# An antibody Fv against a HEAT repeat domain-containing protein

The site on this HEAT repeat domain-containing protein poses a problem of mixed chemistry. Acidic side chains and arginines lie close to nonpolar leucine, alanine and proline, across helices and their adjoining loops. A binder must cover the nonpolar surface while compensating the charged groups for the water they lose.

Target sequence: MHDGGDYRRLAERTSNPDVLRRLAIGEYPFVWHAIADNPAAPTDLLAALAGRRQQVWNDNRLLRLLAAHPALTGEALDGLVDLVGDRLREGDRPYAAVLELARRPELSAERLLPLGRQPGASARLRRGITRALAERPDR

Starting Fv: VH: QVQLVQSGAEVKKPGASVKVSCKASGYTFTDHAMHWVRQAPGQGLEWMGYIFPYAGYTKYNEKFKGKATMTSDTSASTAYMELSSLRSDDTAVYYCARFNYDGLSGLDYWGQGTTVTVSS VL: DIVMTQSPSTLSASVGDRVTITCKASQSSSKYLAWYQQKPGKAPKLLISDASKLQSGVPSRFSGSGSGTEFTLTISSLQPDDFATYFCQQAYRDLRTFGQGTKLEIK

Modelled complex:
């Protein structure tokens, strides 16, 4: 019989996406974090993880890891922007995820600056978004 | 009601500068990017860039870097676009337009346009 | 640096016709494409955003479809008020681009 620590270590080490899908069925946030940090995680699994919720601290960490994951691209990445906006309006304060999104050069500034105007966004978050955008290469 | 009112037509000589204003009303000015679009006589629409007034963030079409300068005055709810070193091929109508990302993305409200004529 | 190519450049049609205008992007624009109508001497008017979302106050005979690199604007039954120039614009990248325009003429 395996414990959650065994599942987390397997999620960290495996390169097999089917193993990651099976581990995602469990309800351990630290296993979800390990999946979201694994380079082998497929885009559809990452997108499905974004909707997972338990405690706000664990949820915000999961969103940060997803925002930074290179396989989260295209429409899945666009969906994460919308979801993070929803979480801001709900008061969850996923600020690290917002800042990771602001560092993604494929996302337009026009989609990211409004996140700083959502209910629940702080002045510090707004400055962080502006700074992250100013640090992008001019493309 | 959202309204964008631009400054009046300008006639300029080559080498001069012009500053076009766009006064916004009916919405929170700082919550929306303001875009600038030009249209030369008989031609299509050409995107110049935008300013997001809250952040002071600007993005320019590379063609207009060094030519156009976009600013805003948040206390007056007014966006500005300045063109320098005018040439005859800068003759065009210049529009401001508000970008709305909330619900429906696009340039949902436009100013009436400002005709800038550059002639010797 | 997404190039938007509209076709046709000019389209002649009669009142009551179904009309389709196509816009092709040089790289994926996802769903973030807008359609504008412009009449001579007037500012452009937003018709459709996000490829298919109709702006409030725009008649339901206008519709849009597409994603990625190919998009269409359709007018199901052309009315006299619809004779204008139509532009697409990609809104996916910070560097916005318009198509060249399609002039819709009565005939």
């Amino acid at each position: 019989m395996h414990d959650g620590g065994d599942y987390r270590r397997l999620a960290e080490r495996t390169s097999n996406p089917d193993v990651l899908r099976r581990l995602a069925i469990g309800e351990y946030p630290f296993v979800w974090h390990a999946i979201a940090d694994n380079p082998a995680a497929p885009t559809d699994l990452l997108a499905a993880l974004a909707g997972r919720r338990q405690q706000v601290w664990n949820d915000n960490r999961l969103l940060r890891l997803l925002a930074a994951h290179p396989a989260l691209t295209g429409e899945a990445l666009d969906g994460l922007v919308d979801l993070v906006g929803d979480r801001l309006r709900e008061g969850d304060r996923p600020y690290a995820a917002v800042l990771e999104l602001a560092r993604r050069p494929e996302l337009s500034a026009e989609r990211l600056l409004p996140l700083g105007r959502q209910p629940g966004a702080s002045a510090r978050l707004r400055r962080g978004i502006t700074r992250a955008l100013a640090e992008r290469p001019d493309r | 009601q959202v309204q964008l009112v631009q400054s009046g037509a300008e006639v300029k000589k080559p080498g001069a500068s012009v500053k076009v204003s766009c006064k916004a009303s009916g919405y929170t000015f700082t919550d929306h990017a303001m875009h600038w679009v030009r249209q030369a006589p008989g031609q299509g629409l050409e995107w110049m860039g935008y300013i997001f007034p809250y952040a002071g963030y600007t993005k320019y079409n590379e063609k207009f870097k060094g030519k156009a300068t976009m600013t805003s005055d948040t206390s007056a709810s007014t966006a500005y676009m300045e063109l320098s070193s005018l040439r005859s091929d800068d003759t065009a109508v210049y529009y401001c337009a508000r970008f709305n990302y909330d619900g429906l993305s696009g340039l949902d409200y436009w100013g009436q346009g400002t005709t800038v004529t550059v002639s010797s | 640096d997404i190039v938007m190519t509209q076709s046709p450049s000019t389209l002649s049609a009669s009142v009551g016709d179904r009309v389709t205008i196509t816009c092709k992007a040089s790289q994926s624009s996802s769903k973030y494409l807008a359609w504008y109508q412009q009449k001579p001497g007037k500012a452009p008017k937003l018709l459709i955003s996000d490829a298919s979302k109709l702006q409030s106050g725009v008649p339901s005979r206008f519709s849009g479809s597409g994603s990625g690199t190919e998009f269409t604007l359709t007018i199901s039954s052309l009315q006299p008020d619809d004779f204008a120039t139509y532009f697409c614009q990609q809104a996916y990248r910070d560097l916005r681009t318009f198509g060249q325009g399609t002039k819709l003429e009565i005939k």

All structures and binding effects described here are computed predictions, not laboratory measurements. Binder residues carry H: or L: for the heavy or light chain, target residues have no prefix, and numbering is sequential along each chain.

In the starting model, Glu110 forms a salt bridge with L:Arg96 and a hydrogen bond with H:His35. Heavy-chain aromatic rings cover Leu113 and Pro114, H:Asp31 pairs with Arg117, and L:Tyr32 lies against Asp78 and Arg111. Each step edits the reference, meaning the best design so far, and is judged against it.

## Step 1. L:Lys31Asn

For L:Lys31Asn, the predicted verdict on binding is strongly unfavorable. This CDR-L1 lysine has no persistent target contact, yet the variant cannot be placed reliably. Removing a positive charge near Glu75 and Asp78 may weaken a longer-range attraction, but direct contacts do not explain the loss. The starting design remains the reference.

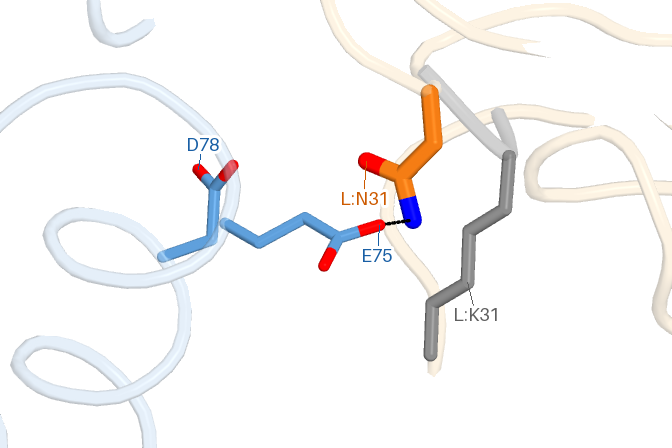
L:Lys31Asn near Glu75 and Asp78, with the old side chain in gray, the new one in orange and target residues in blue. In every panel, a dashed line is a polar contact in that particular model; the text counts only contacts that most of the models share.

## Step 2. H:Tyr54Lys

The H:Tyr54Lys variant is predicted to associate far less readily than the reference. The CDR-H2 tyrosine rests against Arg117 and Arg126, whereas the lysine variant has no dependable binding geometry. An aromatic ring suits the flat face of an arginine, and a cation in its place probably brings repulsion. The edit is dropped.

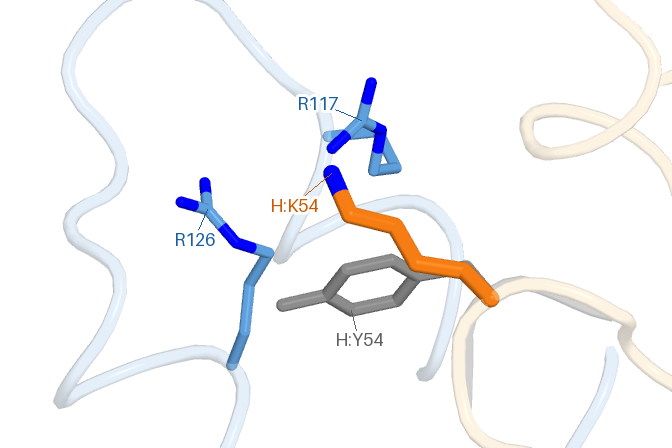
H:Tyr54Lys beside Arg117 and Arg126, with the variant superimposed on the earlier pose.

## Step 3. H:Tyr54Lys + H:Tyr101Arg + L:Tyr32Trp

With H:Tyr54Lys + H:Tyr101Arg + L:Tyr32Trp, computed binding falls sharply. Besides repeating the lysine edit, the set removes the CDR-H3 ring on Pro114 and the CDR-L1 hydroxyl at the hydrogen-bonded contact with Arg111. The resulting complex is uncertain. H:Tyr54Lys could explain the loss alone, so its companions cannot be judged, and none is kept.

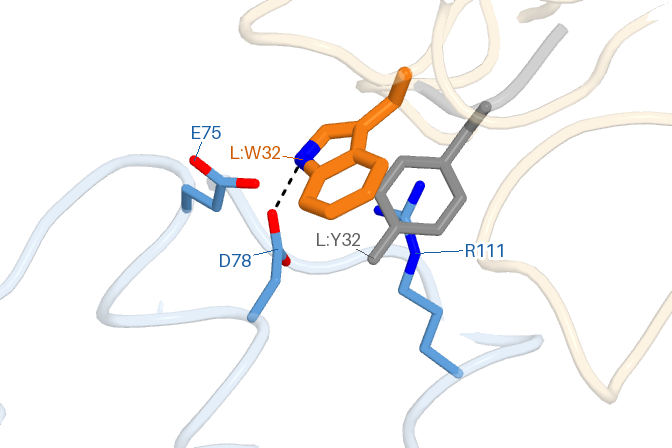
L:Tyr32Trp with Glu75, Asp78 and Arg111.

## Step 4. H:Thr30Glu + L:Tyr32Gln + L:Asp94Trp

In the H:Thr30Glu + L:Tyr32Gln + L:Asp94Trp variant, the modelled interaction is weakened. H:Thr30 only grazes Arg117, but L:Tyr32 covers Asp78 and Arg111, and L:Asp94 touches Ser108 and hydrogen-bonds to the Ala109 backbone. Losing either light-chain contact could matter, although no trustworthy geometry emerges to tell them apart. The reference stands.

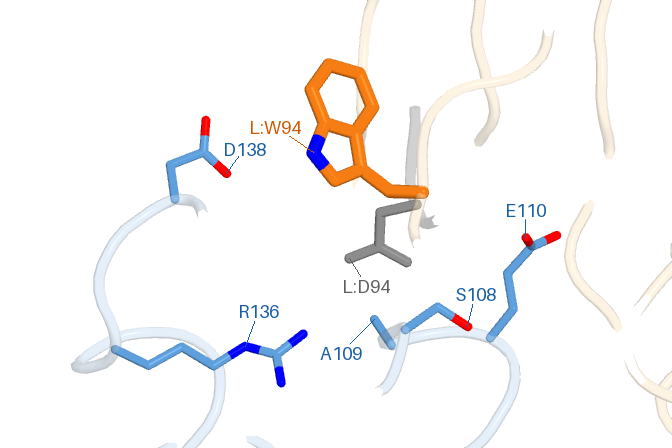
L:Asp94Trp among Ser108, Ala109, Glu110, Arg136 and Asp138.

## Step 5. H:Leu104Ile

Predicted affinity with H:Leu104Ile improves on the reference. The CDR-H3 leucine makes no lasting target contact, while isoleucine just brushes Arg111. So faint a contact hardly explains the gain; moving the branch closer to the backbone may also help to shape the loop. This variant becomes the reference.

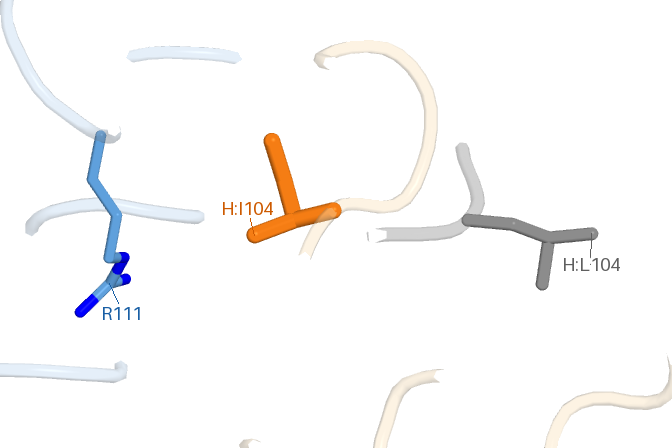
H:Leu104Ile near Arg111, with the old binder superimposed on the new pose.

## Step 6. L:Lys31Asn

Under L:Lys31Asn, now in the presence of H:Ile104, expected affinity goes down steeply. The lysine makes only glancing contact with Asp82, and the asparagine variant has no well-defined placement. The same result in two backgrounds suggests that positive charge is useful near this acidic stretch, even without a close ion pair. Lysine stays.

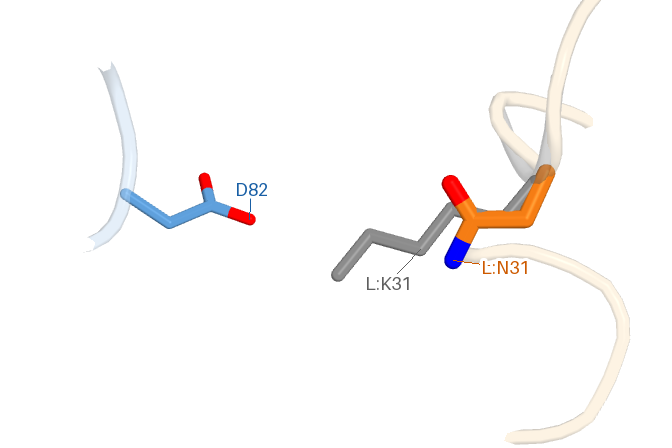
L:Lys31Asn near Asp82, with the variant superimposed on the earlier pose.

## Step 7. L:Asp94Tyr

The computed verdict on L:Asp94Tyr is strongly unfavorable. In the reference, this CDR-L3 aspartate hydrogen-bonds to Ser108 and to the backbone of Ala109 and Glu110. A small carboxylate suits the exposed amide groups at the start of a helix, and a bulky phenol probably cannot take its place. The variant's position is unresolved, and the edit is discarded.

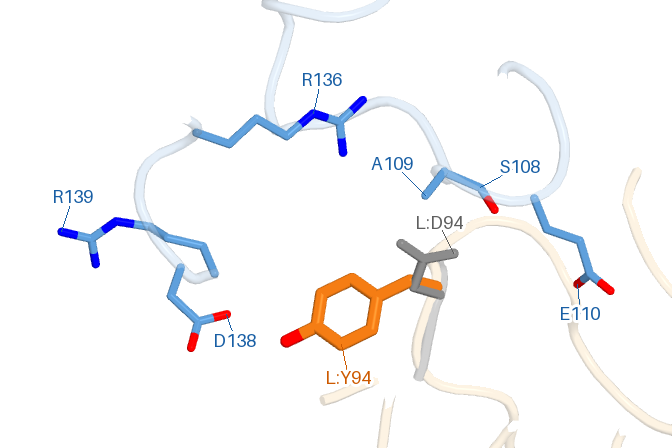
L:Asp94Tyr near Ser108, Ala109, Glu110 and Arg136, overlaid on the earlier pose.

## Step 8. H:Phe52Val

The H:Phe52Val variant is expected to bind much less readily than the reference. The CDR-H2 phenylalanine covers Leu113 and Pro114, and with valine no reliable complex is obtained. In this background, the shorter side chain may leave the nonpolar patch poorly covered. The reference is unchanged.

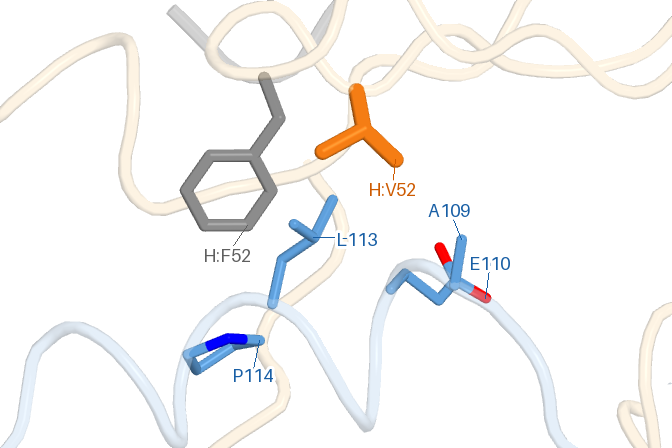
H:Phe52Val with Ala109, Glu110, Leu113 and Pro114.

## Step 9. H:Phe52Val + L:Tyr32Lys + L:Leu95Thr

With H:Phe52Val + L:Tyr32Lys + L:Leu95Thr, predicted binding rises sharply. Where L:Tyr32 lies against Asp78 and Arg111, lysine forms a salt bridge with Asp78 and a hydrogen bond to the Glu106 backbone. H:Val52 keeps contact with Leu113 and exchanges Pro114 for Glu110. Neither leucine nor threonine at L:95 engages the target steadily.

Elsewhere, H:Ala55 meets Leu113, and H:Phe99 and H:Ile104 settle against Arg111. Valine, harmful alone, is thus accommodated in company, perhaps because the new ion pair and the smaller side chain favor the same seating. This step cannot apportion the credit, and all three edits enter the reference.

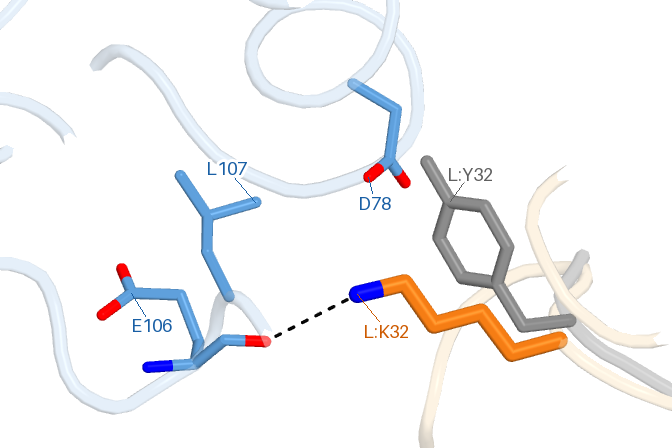
L:Tyr32Lys with Asp78, Glu106 and Leu107, the old binder overlaid on the new pose.

## Step 10. L:Arg93Ile

In the L:Arg93Ile variant, the predicted interaction is greatly weakened. The CDR-L3 arginine leans on Pro105, while the isoleucine variant cannot be positioned with confidence. That contact alone does not clearly explain the size of the loss, though reach and charge may both contribute. Arginine is retained.

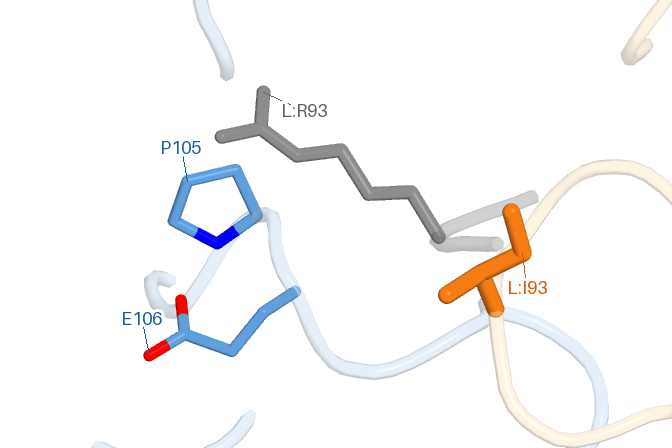
L:Arg93Ile beside Pro105 and Glu106.

## Step 11. L:Asp94Leu

Modelled affinity with L:Asp94Leu shows a large decline from the reference. The aspartate now touches Ser108, hydrogen-bonds to the Ala109 backbone and pairs with Arg136. A leucine side chain can supply neither polar interaction, and no clear binding mode results. As with tyrosine, the loss points to a need for a compact carboxylate, and aspartate stays.

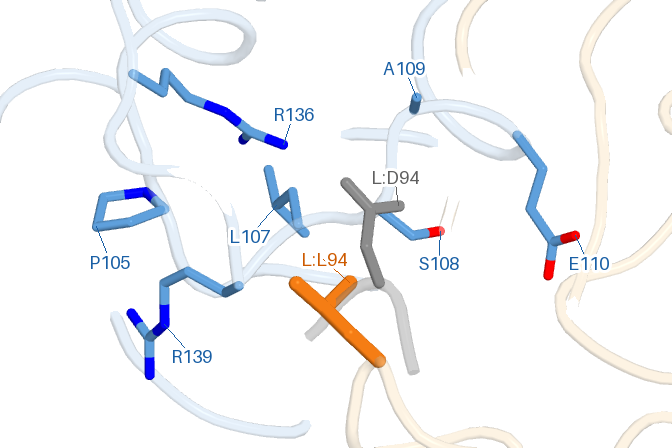
L:Asp94Leu with nearby residues including Ser108, Ala109 and Arg136.

## Step 12. H:Ile104Leu

Under the reversal H:Ile104Leu, computed affinity drops steeply. Isoleucine nestles against Asp78 and Arg111, but leucine holds neither. H:Phe99 also loses Arg111, L:Ser30 leaves Gly74, and the salt bridge from L:Lys31 to Glu75 disappears. L:Lys32 presses against Asp78 but comes close to the like charge of Arg111. The branching of one side chain appears to organize this whole region, and isoleucine is kept.

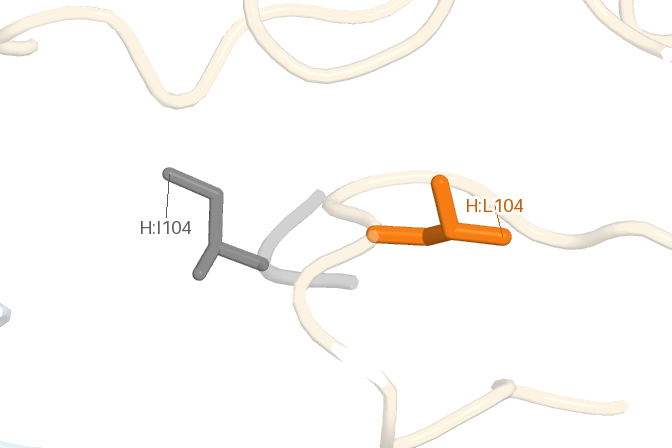
H:Ile104Leu, with the old binder overlaid on the new pose and no target residue near enough to draw.

## Step 13. H:His35Lys + H:Lys59Asn + L:Arg96Tyr

For H:His35Lys + H:Lys59Asn + L:Arg96Tyr, the binding prediction is strongly unfavorable. The set replaces both the histidine that hydrogen-bonds to Glu110 and the arginine that balances its charge, while H:Lys59 only skims Asp138. Disruption around Glu110 is a plausible cause, but the edits are not separated and the variant's geometry is uncertain. None is carried forward.

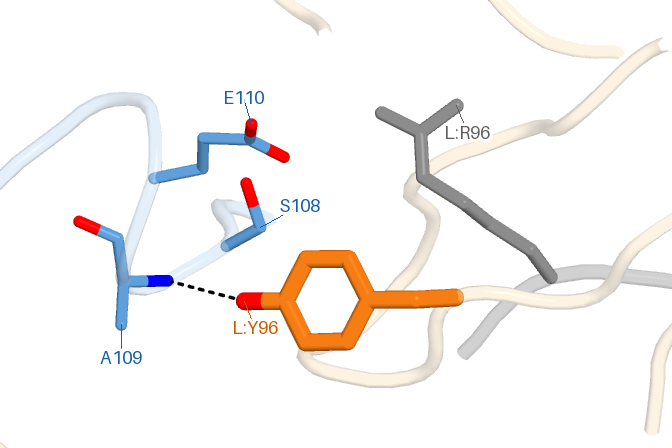
L:Arg96Tyr with Ser108, Ala109 and Glu110.

## Step 14. H:Ala55Ile + H:Phe99Tyr + L:Lys32Tyr

The H:Ala55Ile + H:Phe99Tyr + L:Lys32Tyr variant is predicted to associate far less readily. It adds bulk against Leu113, puts a hydroxyl on the ring touching Glu110 and Arg111, and removes the salt bridge to Asp78. Without a dependable model of the complex, crowding and lost charge pairing both remain possible causes. The reference holds.

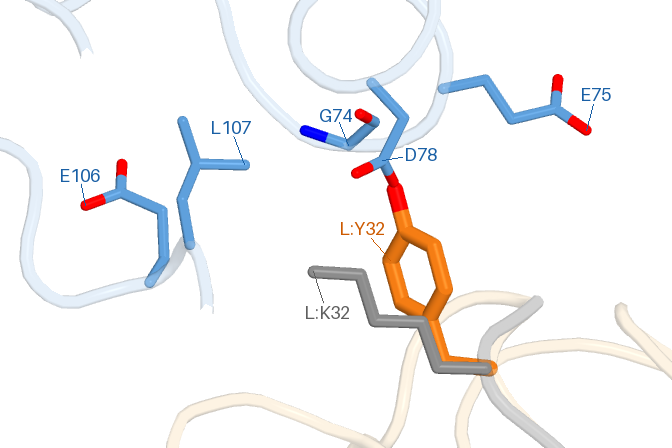
L:Lys32Tyr near Glu75, Asp78 and Glu106, with the variant overlaid on the earlier pose.

## Step 15. H:Asp31Tyr + H:Tyr54Trp + H:Ala55Phe

With H:Asp31Tyr + H:Tyr54Trp + H:Ala55Phe, expected binding falls far below the reference. H:Asp31 pairs with Arg117, H:Tyr54 hydrogen-bonds to the Leu113 backbone while lying against Arg117 and Arg126, and H:Ala55 touches Leu113. Larger aromatic groups probably sacrifice polar contacts and overfill the space, although no settled geometry confirms this. The set is dropped.

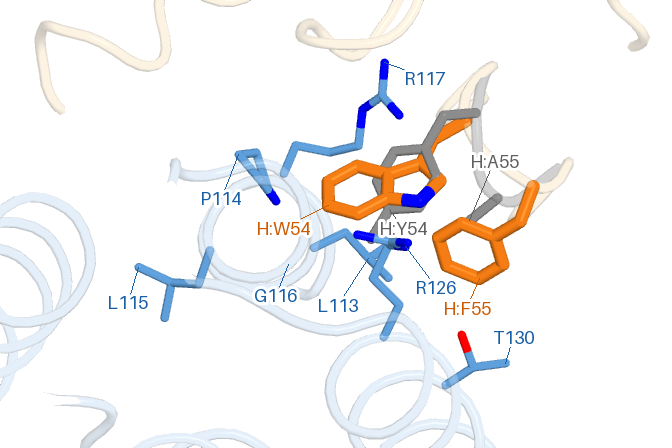
H:Tyr54Trp + H:Ala55Phe near Leu113, Pro114, Arg117 and Arg126, overlaid on the earlier pose.

## Step 16. L:Lys32Tyr

With L:Lys32Tyr alone, the modelled interaction is greatly weakened. Tyrosine regains its contacts with Asp78 and Arg111, but the salt bridge and the bond to the Glu106 backbone are gone, and the binder shifts. H:Ala33 and H:Val52 lose Glu110, and H:Tyr50 trades its bond to the Glu110 backbone for bonds to Ser108 and the Ala109 backbone. This reversal isolates the lysine as important in this background, apparently for seating both chains, and it is retained.

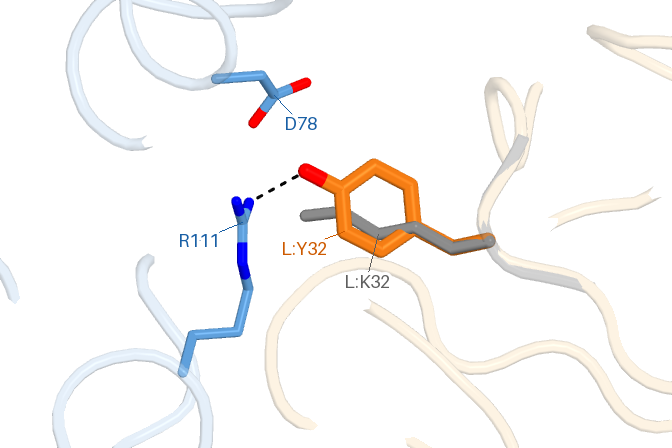
L:Lys32Tyr with Asp78 and Arg111, the old binder superimposed on the new pose.

## Step 17. H:Tyr50Phe

Predicted affinity with H:Tyr50Phe declines sharply from the reference. The CDR-H2 ring still touches Glu110 but no longer hydrogen-bonds to its backbone. Packing is also lost between H:Asp31 and Arg117 and between L:Ser30 and Gly74, while L:Asp94 exchanges packing against Ser108 for a hydrogen bond. The hydroxyl seems to help align the interface, and tyrosine stays.

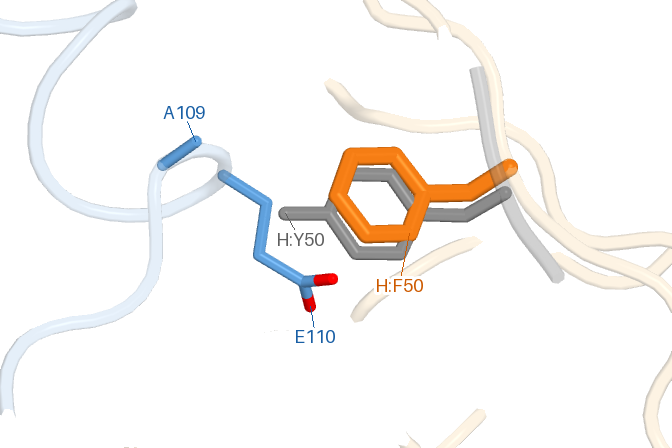
H:Tyr50Phe beside Ala109 and Glu110.

## The resulting design

The best design is the reference established in step 9, carrying H:Phe52Val + H:Leu104Ile + L:Tyr32Lys + L:Leu95Thr. It is predicted to bind far better than the starting Fv, and its interface is modelled with confidence.

Final Fv: VH: QVQLVQSGAEVKKPGASVKVSCKASGYTFTDHAMHWVRQAPGQGLEWMGYIVPYAGYTKYNEKFKGKATMTSDTSASTAYMELSSLRSDDTAVYYCARFNYDGISGLDYWGQGTTVTVSS VL: DIVMTQSPSTLSASVGDRVTITCKASQSSSKKLAWYQQKPGKAPKLLISDASKLQSGVPSRFSGSGSGTEFTLTISSLQPDDFATYFCQQAYRDTRTFGQGTKLEIK

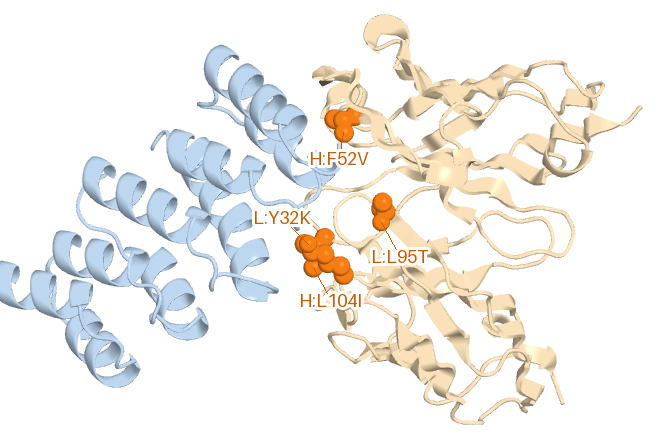
The final complex, with the target in pale blue, the binder in pale orange and side chains that differ from the start as orange spheres.

## What this target wants from a binder

The predictions favor enclosing Glu110 with a cation at L:96, hydrogen bonding from H:His35, and a tyrosine at H:50 whose hydroxyl reaches the backbone. Beside these, a compact carboxylate at L:94 serves the start of the helix and Arg136, and arginine is preferred to isoleucine at L:93.

The acidic Glu75 and Asp78 are best met in these models by lysines at L:31 and L:32, supported by a beta-branched isoleucine at H:104. Toward Arg117 and Arg126 the preferred chemistry changes, with aspartate at H:31 and tyrosine at H:54. H:Val52, H:Ala55, H:Tyr57 and H:Tyr101 cover the nonpolar patch around Leu113 and Pro114, although valine is favored only together with its accompanying light-chain edits.

The predictions argue against lysine facing Arg117 and Arg126, neutral replacements for the CDR-L1 lysines, and bulky uncharged residues at L:94. Even conservative edits call for care, since removing a hydroxyl or moving a methyl branch can alter modelled contacts across the interface.